The target is a response regulator receiver protein from Chitinophagaceae.

Target sequence: MSILRILLAEDDDDDREMFCTFLAGRNDVELFACVENGLEAIDALAAIISSDKLPDMILLDQNMPKQNGLQTLKILKENPVYAAIPVFIYSTYADGALRERSLQAGAISVFSKPFTMQGYNEMLESMLSAMHRSSFDKNIL

Starting binder sequence: MSEEEFEKFEERQEREVKEVKELIKKKEKEGDSKKYLKELKKQLKELRKIWKELYKAFRKGKKTVGKLIKKFRRLLERIKEMLERQ

This is the structural model for those sequences.
Amino acid sequence: MSILRILLAEDDDDDREMFCTFLAGRNDVELFACVENGLEAIDALAAIISSDKLPDMILLDQNMPKQNGLQTLKILKENPVYAAIPVFIYSTYADGALRERSLQAGAISVFSKPFTMQGYNEMLESMLSAMHRSSFDKNIL
Amino acid sequence: MSEEEFEKFEERQEREVKEVKELIKKKEKEGDSKKYLKELKKQLKELRKIWKELYKAFRKGKKTVGKLIKKFRRLLERIKEMLERQ
């Protein structure tokens, strides 16, 4: 079973450290890259020459300087090279308006930022499940 | 505090925070004031900052864990009180 690779865009040093700590305890997912805003996320992807080296999923903090999560999501989905990559958004509080706009723009799911390692585990399991269902639906069609 | 004790503490806090988030969602659907909802969300952000400090203190074995637990519990109870008063 291959290890899945995730790109995290998160401007808060402590939140980045927590996510990295959480992932270090898993053996099925690893960091592709960890960047501090949406512009850096685009730059990291643009440095990839081969499409088979793109991340398997992208997690975007909504509240980032320079380019926020929703803005970044739209750019990713408008680019045919990146459009197929599953994108998730998380925020300290994910209200209904953010959820509606993000899903309309092509996010797979929107989460509230977890408080605990158990919460991070639940979020990742939900992300993996959503990717599995999306891949299954594509194969059926 | 042992790893097992901290895990049980985390489980309890996650449940209580989930309950708070659901109550805030309910208030949004009921059309409560934007100012009130903004203040609740601000307090949730502060609560999460305290939790991050607490987790780091626990992982480093710092003596401040007990004080941070009290600070976290006090703010969480304050948020619950804000939800009940409206």
């Amino acid at each position: 079973m291959s290890i899945l690779r995730i790109l995290l865009a998160e401007d808060d040093d402590d939140d980045r450290e927590m996510f990295c700590t959480f992932l270090a305890g898993r053996n099925d997912v690893e960091l592709f890259a960890c960047v501090e805003n949406g512009l850096e996320a685009i730059d990291a992807l643009a440095a990839i020459i081969s499409s088979d080296k793109l991340p398997d999923m992208i997690l975007l903090d909504q509240n980032m300087p320079k380019q926020n999560g929703l803005q970044t999501l739209k750019i990713l989905k408008e680019n045919p090279v990146y459009a197929a990559i599953p994108v998730f958004i998380y925020s300290t509080y994910a209200d209904g308006a953010l959820r509606e706009r993000s899903l309309q723009a092509g996010a797979i799911s929107v989460f509230s930022k977890p408080f605990t390692m158990q919460g991070y585990n639940e979020m990742l399991e939900s992300m993996l499940s959503a990717m599995h269902r999306s891949s299954f639906d594509k194969n059926i069609l | 505090m042992s790893e097992e004790e901290f895990e049980k503490f985390e489980e309890r806090q996650e449940r209580e925070v989930k309950e708070v988030k659901e109550l805030i969602k309910k208030k949004e659907k009921e059309g409560d004031s934007k100012k009130y909802l903004k203040e609740l969300k601000k307090q949730l952000k502060e609560l999460r900052k305290i939790w991050k400090e607490l987790y780091k203190a626990f992982r480093k074995g710092k003596k401040t864990v007990g004080k941070l637990i009290k600070k976290f519990r006090r703010l969480l109870e304050r948020i619950k009180e804000m939800l009940e008063r409206q």

All structures and binding outcomes described here are computational predictions, not experimental measurements.

## Variant 1: K45R

Carrying K45R, the binder is predicted to attach about as firmly as the starting design, which remains the template. Position 45, in binder helix 2, rests against target T92 as either lysine or arginine, and the larger charged group finds no new partner.

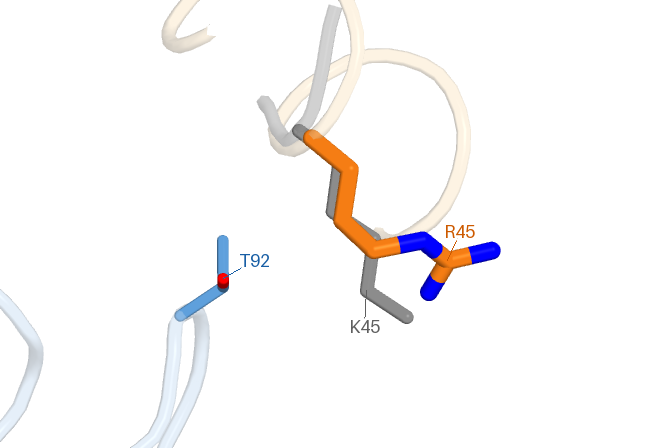
K45R beside target T92, with the old side chain in gray, the new one in orange and target residues in blue. The close-ups each come from a single predicted structure, whose polar contacts are dashed; the text counts only contacts that most of the models share.

## Variant 2: K45Q

The K45Q form performs on a par with the template in the prediction and is not adopted. Neutral glutamine keeps the contact with target T92, which suggests that this position does not need a positive charge.

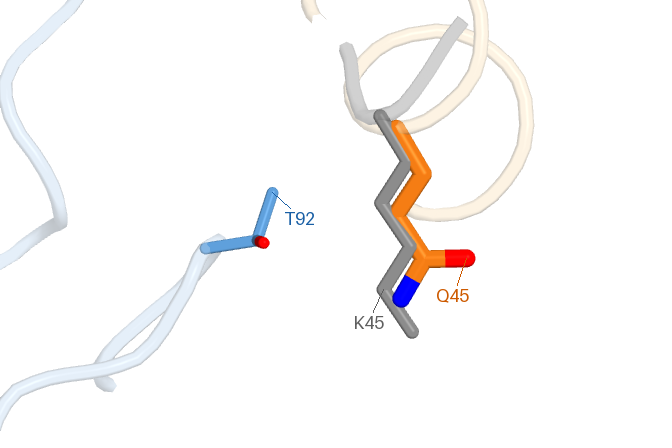
K45Q beside target T92.

## Variant 3: K21R

With K21R, the complex is expected to form more readily, and this variant becomes the template. In binder helix 1, K21 only lies against target S112. Arginine keeps that contact, extends to target Y93 and F115, and hydrogen-bonds to the backbone of target T92 and K113. Its guanidinium group is well suited to exposed backbone carbonyls, which may account for the gain.

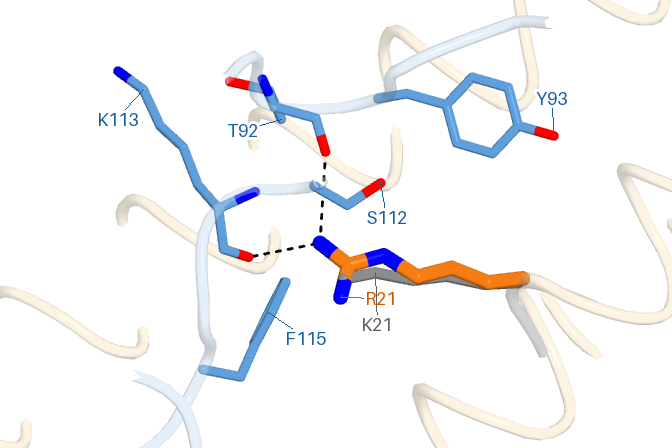
K21R with target T92, Y93, S112, K113 and F115.

## Variant 4: Q13L/I24Q/L44I

Carrying Q13L/I24Q/L44I, the binder is predicted to attach more firmly, and all three substitutions enter the template. In helix 1, Q13 has no stable target contact, whereas leucine reaches target F115 and T116. Glutamine at 24 preserves the contact with target Y93. In helix 2, L44 only grazes the target, while isoleucine settles against Y93. Better nonpolar coverage of the two aromatic rings is a plausible cause, but no substitution can be credited individually.

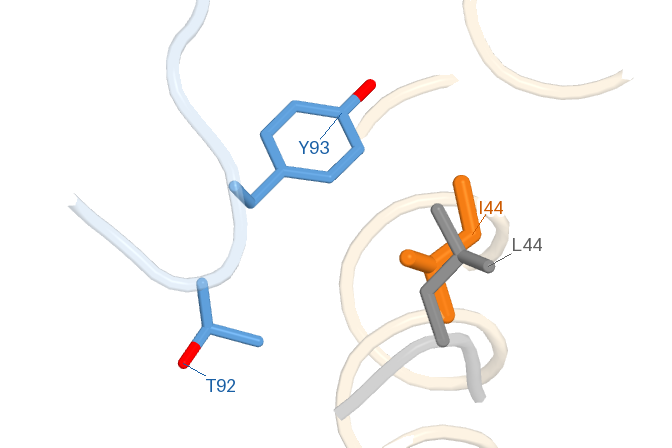
L44I with target T92 and Y93.

## Variant 5: R48K

The R48K form performs far worse than the template in the prediction and is set aside. From helix 2, R48 forms a salt bridge with target D15, hydrogen-bonds to Y120 and the P114 backbone, and lies against T92, K113 and F115. Lysine retains the D15, P114 and F115 interactions but loses the rest. Charge alone therefore seems insufficient, and the site probably depends on arginine's reach and broad hydrogen-bonding group.

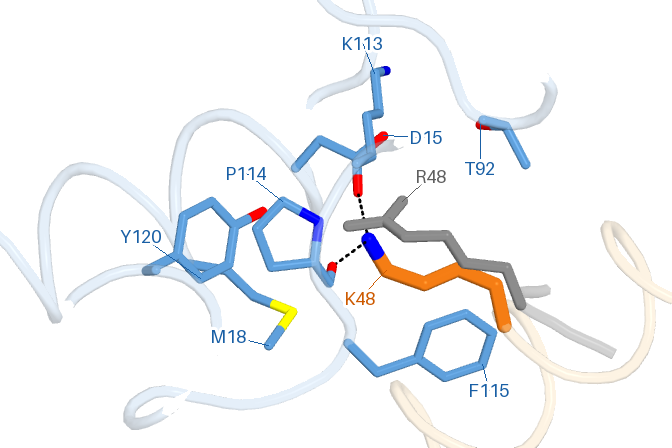
R48K with target D15, T92, K113, P114, F115 and Y120.

## Variant 6: E14D/L40Y/R48K

With E14D/L40Y/R48K, the complex is expected to form far less readily, so the template stands. Aspartate at binder position 14 keeps the hydrogen bond to target T116. L40, in helix 2, only brushes target Y93, and tyrosine there makes no lasting contact. K48 again loses target T92, K113 and Y120. Because R48K alone causes a large drop, this result says little about the other two substitutions.

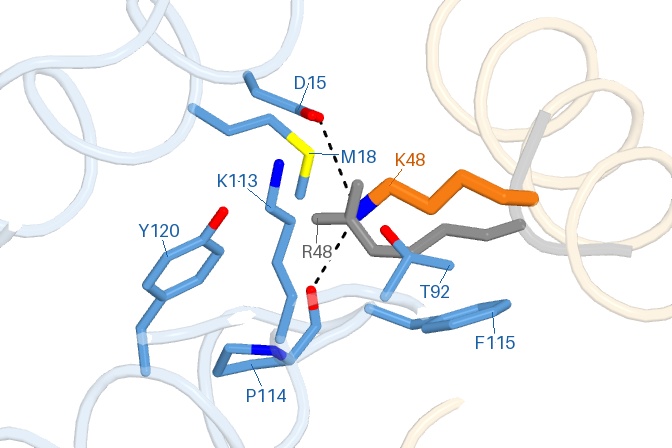
R48K, within the triple variant, with target D15, K113, P114, F115 and Y120.

## Variant 7: E14K/Q24N/L40V

Carrying E14K/Q24N/L40V, the binder is predicted to attach far less firmly, and none is kept. Lysine at binder position 14 turns a like-charge pairing with target E122 into a salt bridge, but gives up the hydrogen bond and close contact with T116. Binder N24 adds a hydrogen bond to target Y93, while V40 has no stable contact. Losing the hold on T116 may outweigh the new interactions, although E14K is not tested alone.

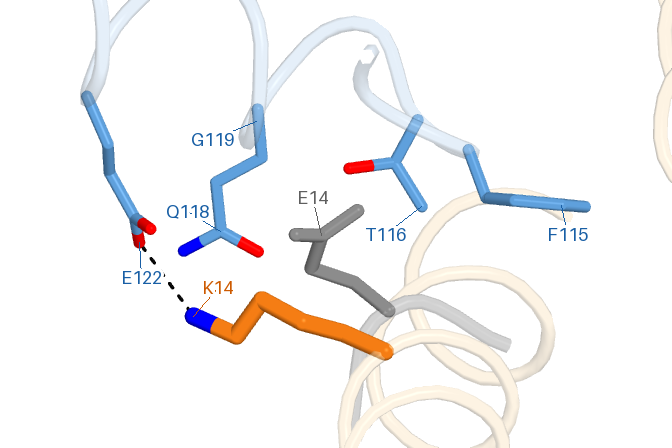
E14K with target F115, T116 and E122.

## Variant 8: R48M

The R48M form performs worse than the template in the prediction and is not adopted. Methionine stays against target K113 and F115 but loses the D15 salt bridge and the hydrogen bonds to P114 and Y120. The penalty is smaller than with lysine, perhaps because methionine preserves the K113 contact. Both replacements lose the Y120 bond, consistent with a need for arginine's combination of shape and polar chemistry.

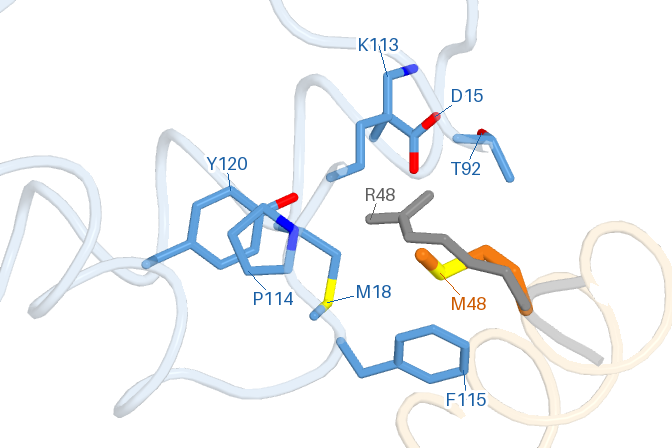
R48M with target D15, K113, P114, F115 and Y120.

## Variant 9: V17L/R21S/K52F

With V17L/R21S/K52F, the complex is expected to form far less readily, and the template is unchanged. Binder L17 still meets target F115, but the neighboring L13 loses F115 and T116. Serine at 21 gives up all of arginine's stable contacts. In helix 2, F52 trades salt bridges with target D12 and D15 for contact with target E17 and M18. An aromatic ring seems a poor match for this acidic patch, though any of the three substitutions could contribute.

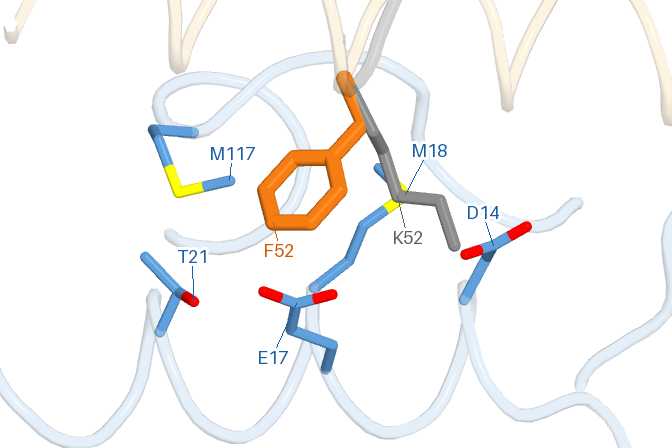
K52F, with the old binder laid onto the new pose, beside target D14, E17, M18 and T21.

## Variant 10: K41F

Carrying K41F, the binder is predicted to attach less firmly, so lysine stays. Both side chains at this helix 2 position touch target Y93. With phenylalanine, however, binder Q24 and I44 lose contact with Y93, and binder E28 loses its hydrogen bond to it. The rigid ring may disturb the fit of the other residues around the tyrosine.

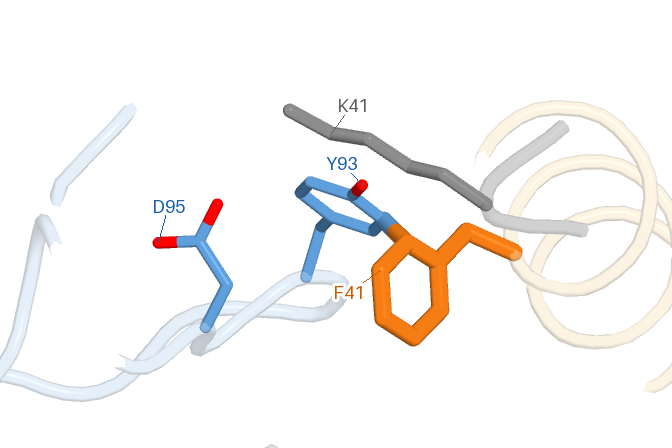
K41F with target Y93 and D95.

## Variant 11: L83P

The L83P form performs better than the template in the prediction and replaces it. Position 83 lies near the end of binder helix 3, and neither residue there makes stable target contact. Elsewhere, binder Q24 gains a hydrogen bond to the target A94 backbone and L40 closes onto Y93, while E28 loses its Y93 bond and K45 loosens from T92. Any effect is presumably indirect, and the contacts do not clearly explain it.

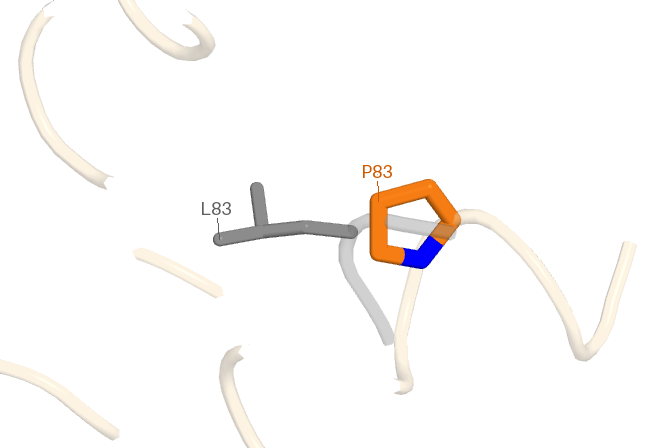
L83P, with no target residue close enough to be drawn.

## Variant 12: R21H/L37I/L47M

With R21H/L37I/L47M, the complex is expected to form less readily, and the variant is set aside. Binder H21 touches target S112 but lacks the hydrogen bond to the K113 backbone. In helix 2, position 37 still only grazes target Y93, and M47 meets F115 as leucine does. Binder L40 also loses Y93, and E28 loses a salt bridge with target R99. The decline cannot be assigned to any one change.

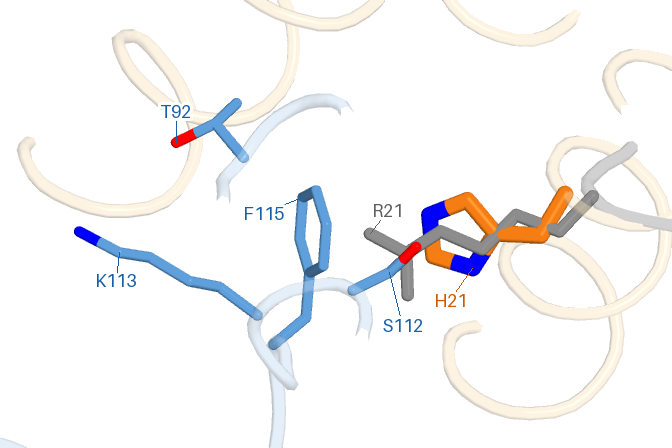
R21H with target T92, S112, K113 and F115.

## Variant 13: K18W/K45S/R59L

Carrying K18W/K45S/R59L, the binder is predicted to attach less firmly, and the template is retained. Tryptophan at binder position 18, in helix 1, removes the salt bridge with target E122 and makes no stable contact instead. Position 45 remains marginal to target T92, and L59 loses arginine's faint contact with target T21. Exposed hydrophobic side chains without partners may be unfavorable, but the cause is uncertain.

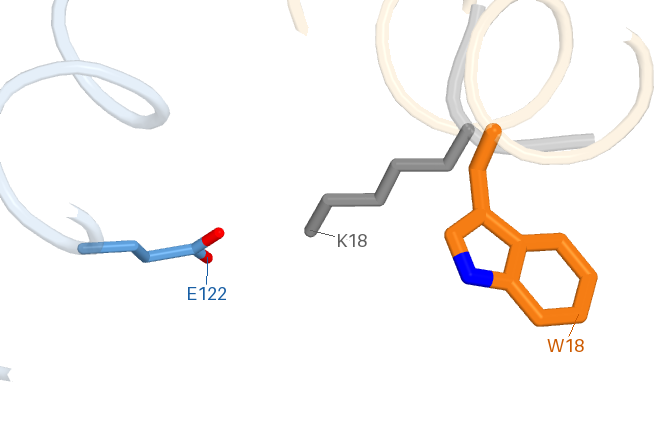
K18W beside target E122.

## Variant 14: K18E

The K18E form performs on a par with the template in the prediction and is not adopted. Glutamate also breaks the salt bridge with target E122 and finds no other partner. That bridge therefore appears dispensable, and its loss alone is unlikely to explain variant 13.

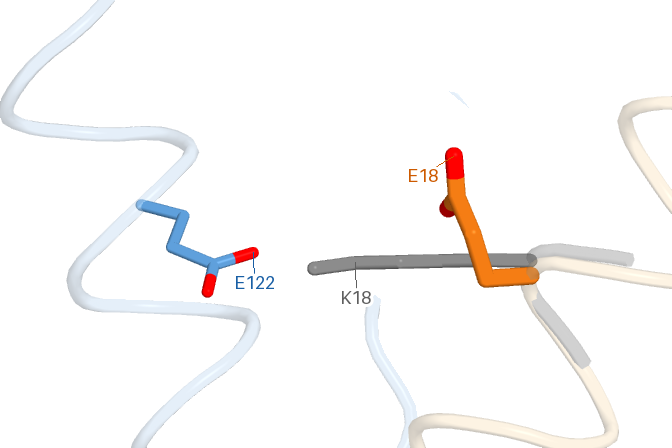
K18E beside target E122.

## Variant 15: R21E

With R21E, the complex is expected to form about as readily, and arginine is kept. Glutamate only brushes target S112 and loses the hydrogen bond to the K113 backbone. Binder R48 now bonds to that backbone, which may compensate. Despite its earlier advantage over lysine, R21 is not essential in this template, which cautions against blaming position 21 alone for variants 9 and 12.

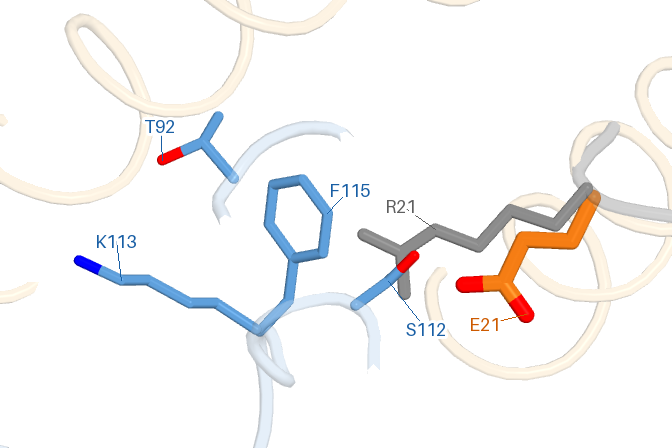
R21E with target T92, S112, K113 and F115.

## Variant 16: K25F/W51M/Y55F

Carrying K25F/W51M/Y55F, the binder is predicted to attach about as firmly, so the template is unchanged. In helix 1, F25 lies against target R99 as lysine does. In helix 2, M51 keeps contact with target F115 but loses tryptophan's hydrogen bond to its backbone. Binder F55 retains target M18 and M117 and adds T21. Either these changes matter little or their effects cancel.

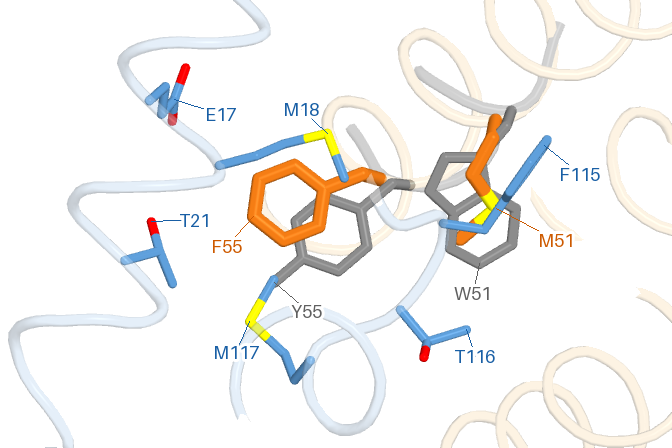
W51M and Y55F with target M18, T21, F115, T116 and M117.

## What the predictions favor

The best design is variant 11, which carries Q13L/K21R/I24Q/L44I/L83P. It is predicted to bind far better than the starting design, with a confidently modelled interface.

Final binder sequence: MSEEEFEKFEERLEREVKEVRELQKKKEKEGDSKKYLKELKKQIKELRKIWKELYKAFRKGKKTVGKLIKKFRRLLERIKEMPERQ

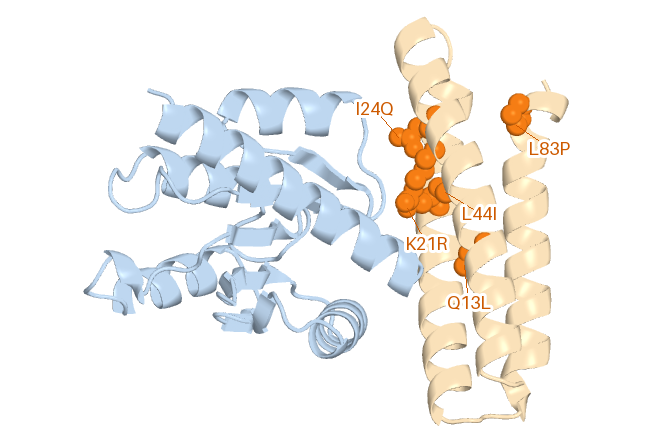
The final complex, with the target in pale blue, the binder in pale orange and side chains that differ from the start as orange spheres.

The predictions most clearly favor arginine at binder position 48, where it links target D15, the P114 backbone and Y120. They also favor nonpolar coverage of target F115, supplied by binder L13, V17, L47, W51 and F72. Target Y93 is enclosed by binder Q24, L40, K41 and I44, and a large nonpolar residue at 55 covers target M18 and M117.

Among the polar contacts, the favored design keeps a hydrogen-bonding acid at binder position 14 for target T116, and lysines at 52 and 56 facing target D12, D14 and D15. The evidence for 14 and 52 comes only from combined substitutions, and 56 is not varied. Arginine is preferred to lysine at binder position 21, although glutamate is tolerated in the final template. Binder positions 18 and 45 appear not to need a positive charge.

The changes to avoid, on these predictions, are lysine or methionine at binder position 48 and phenylalanine at 41. With less certainty, they include lysine at 14 and the replacement of charged residues at 18, 52 or 59 with bulky hydrophobic ones.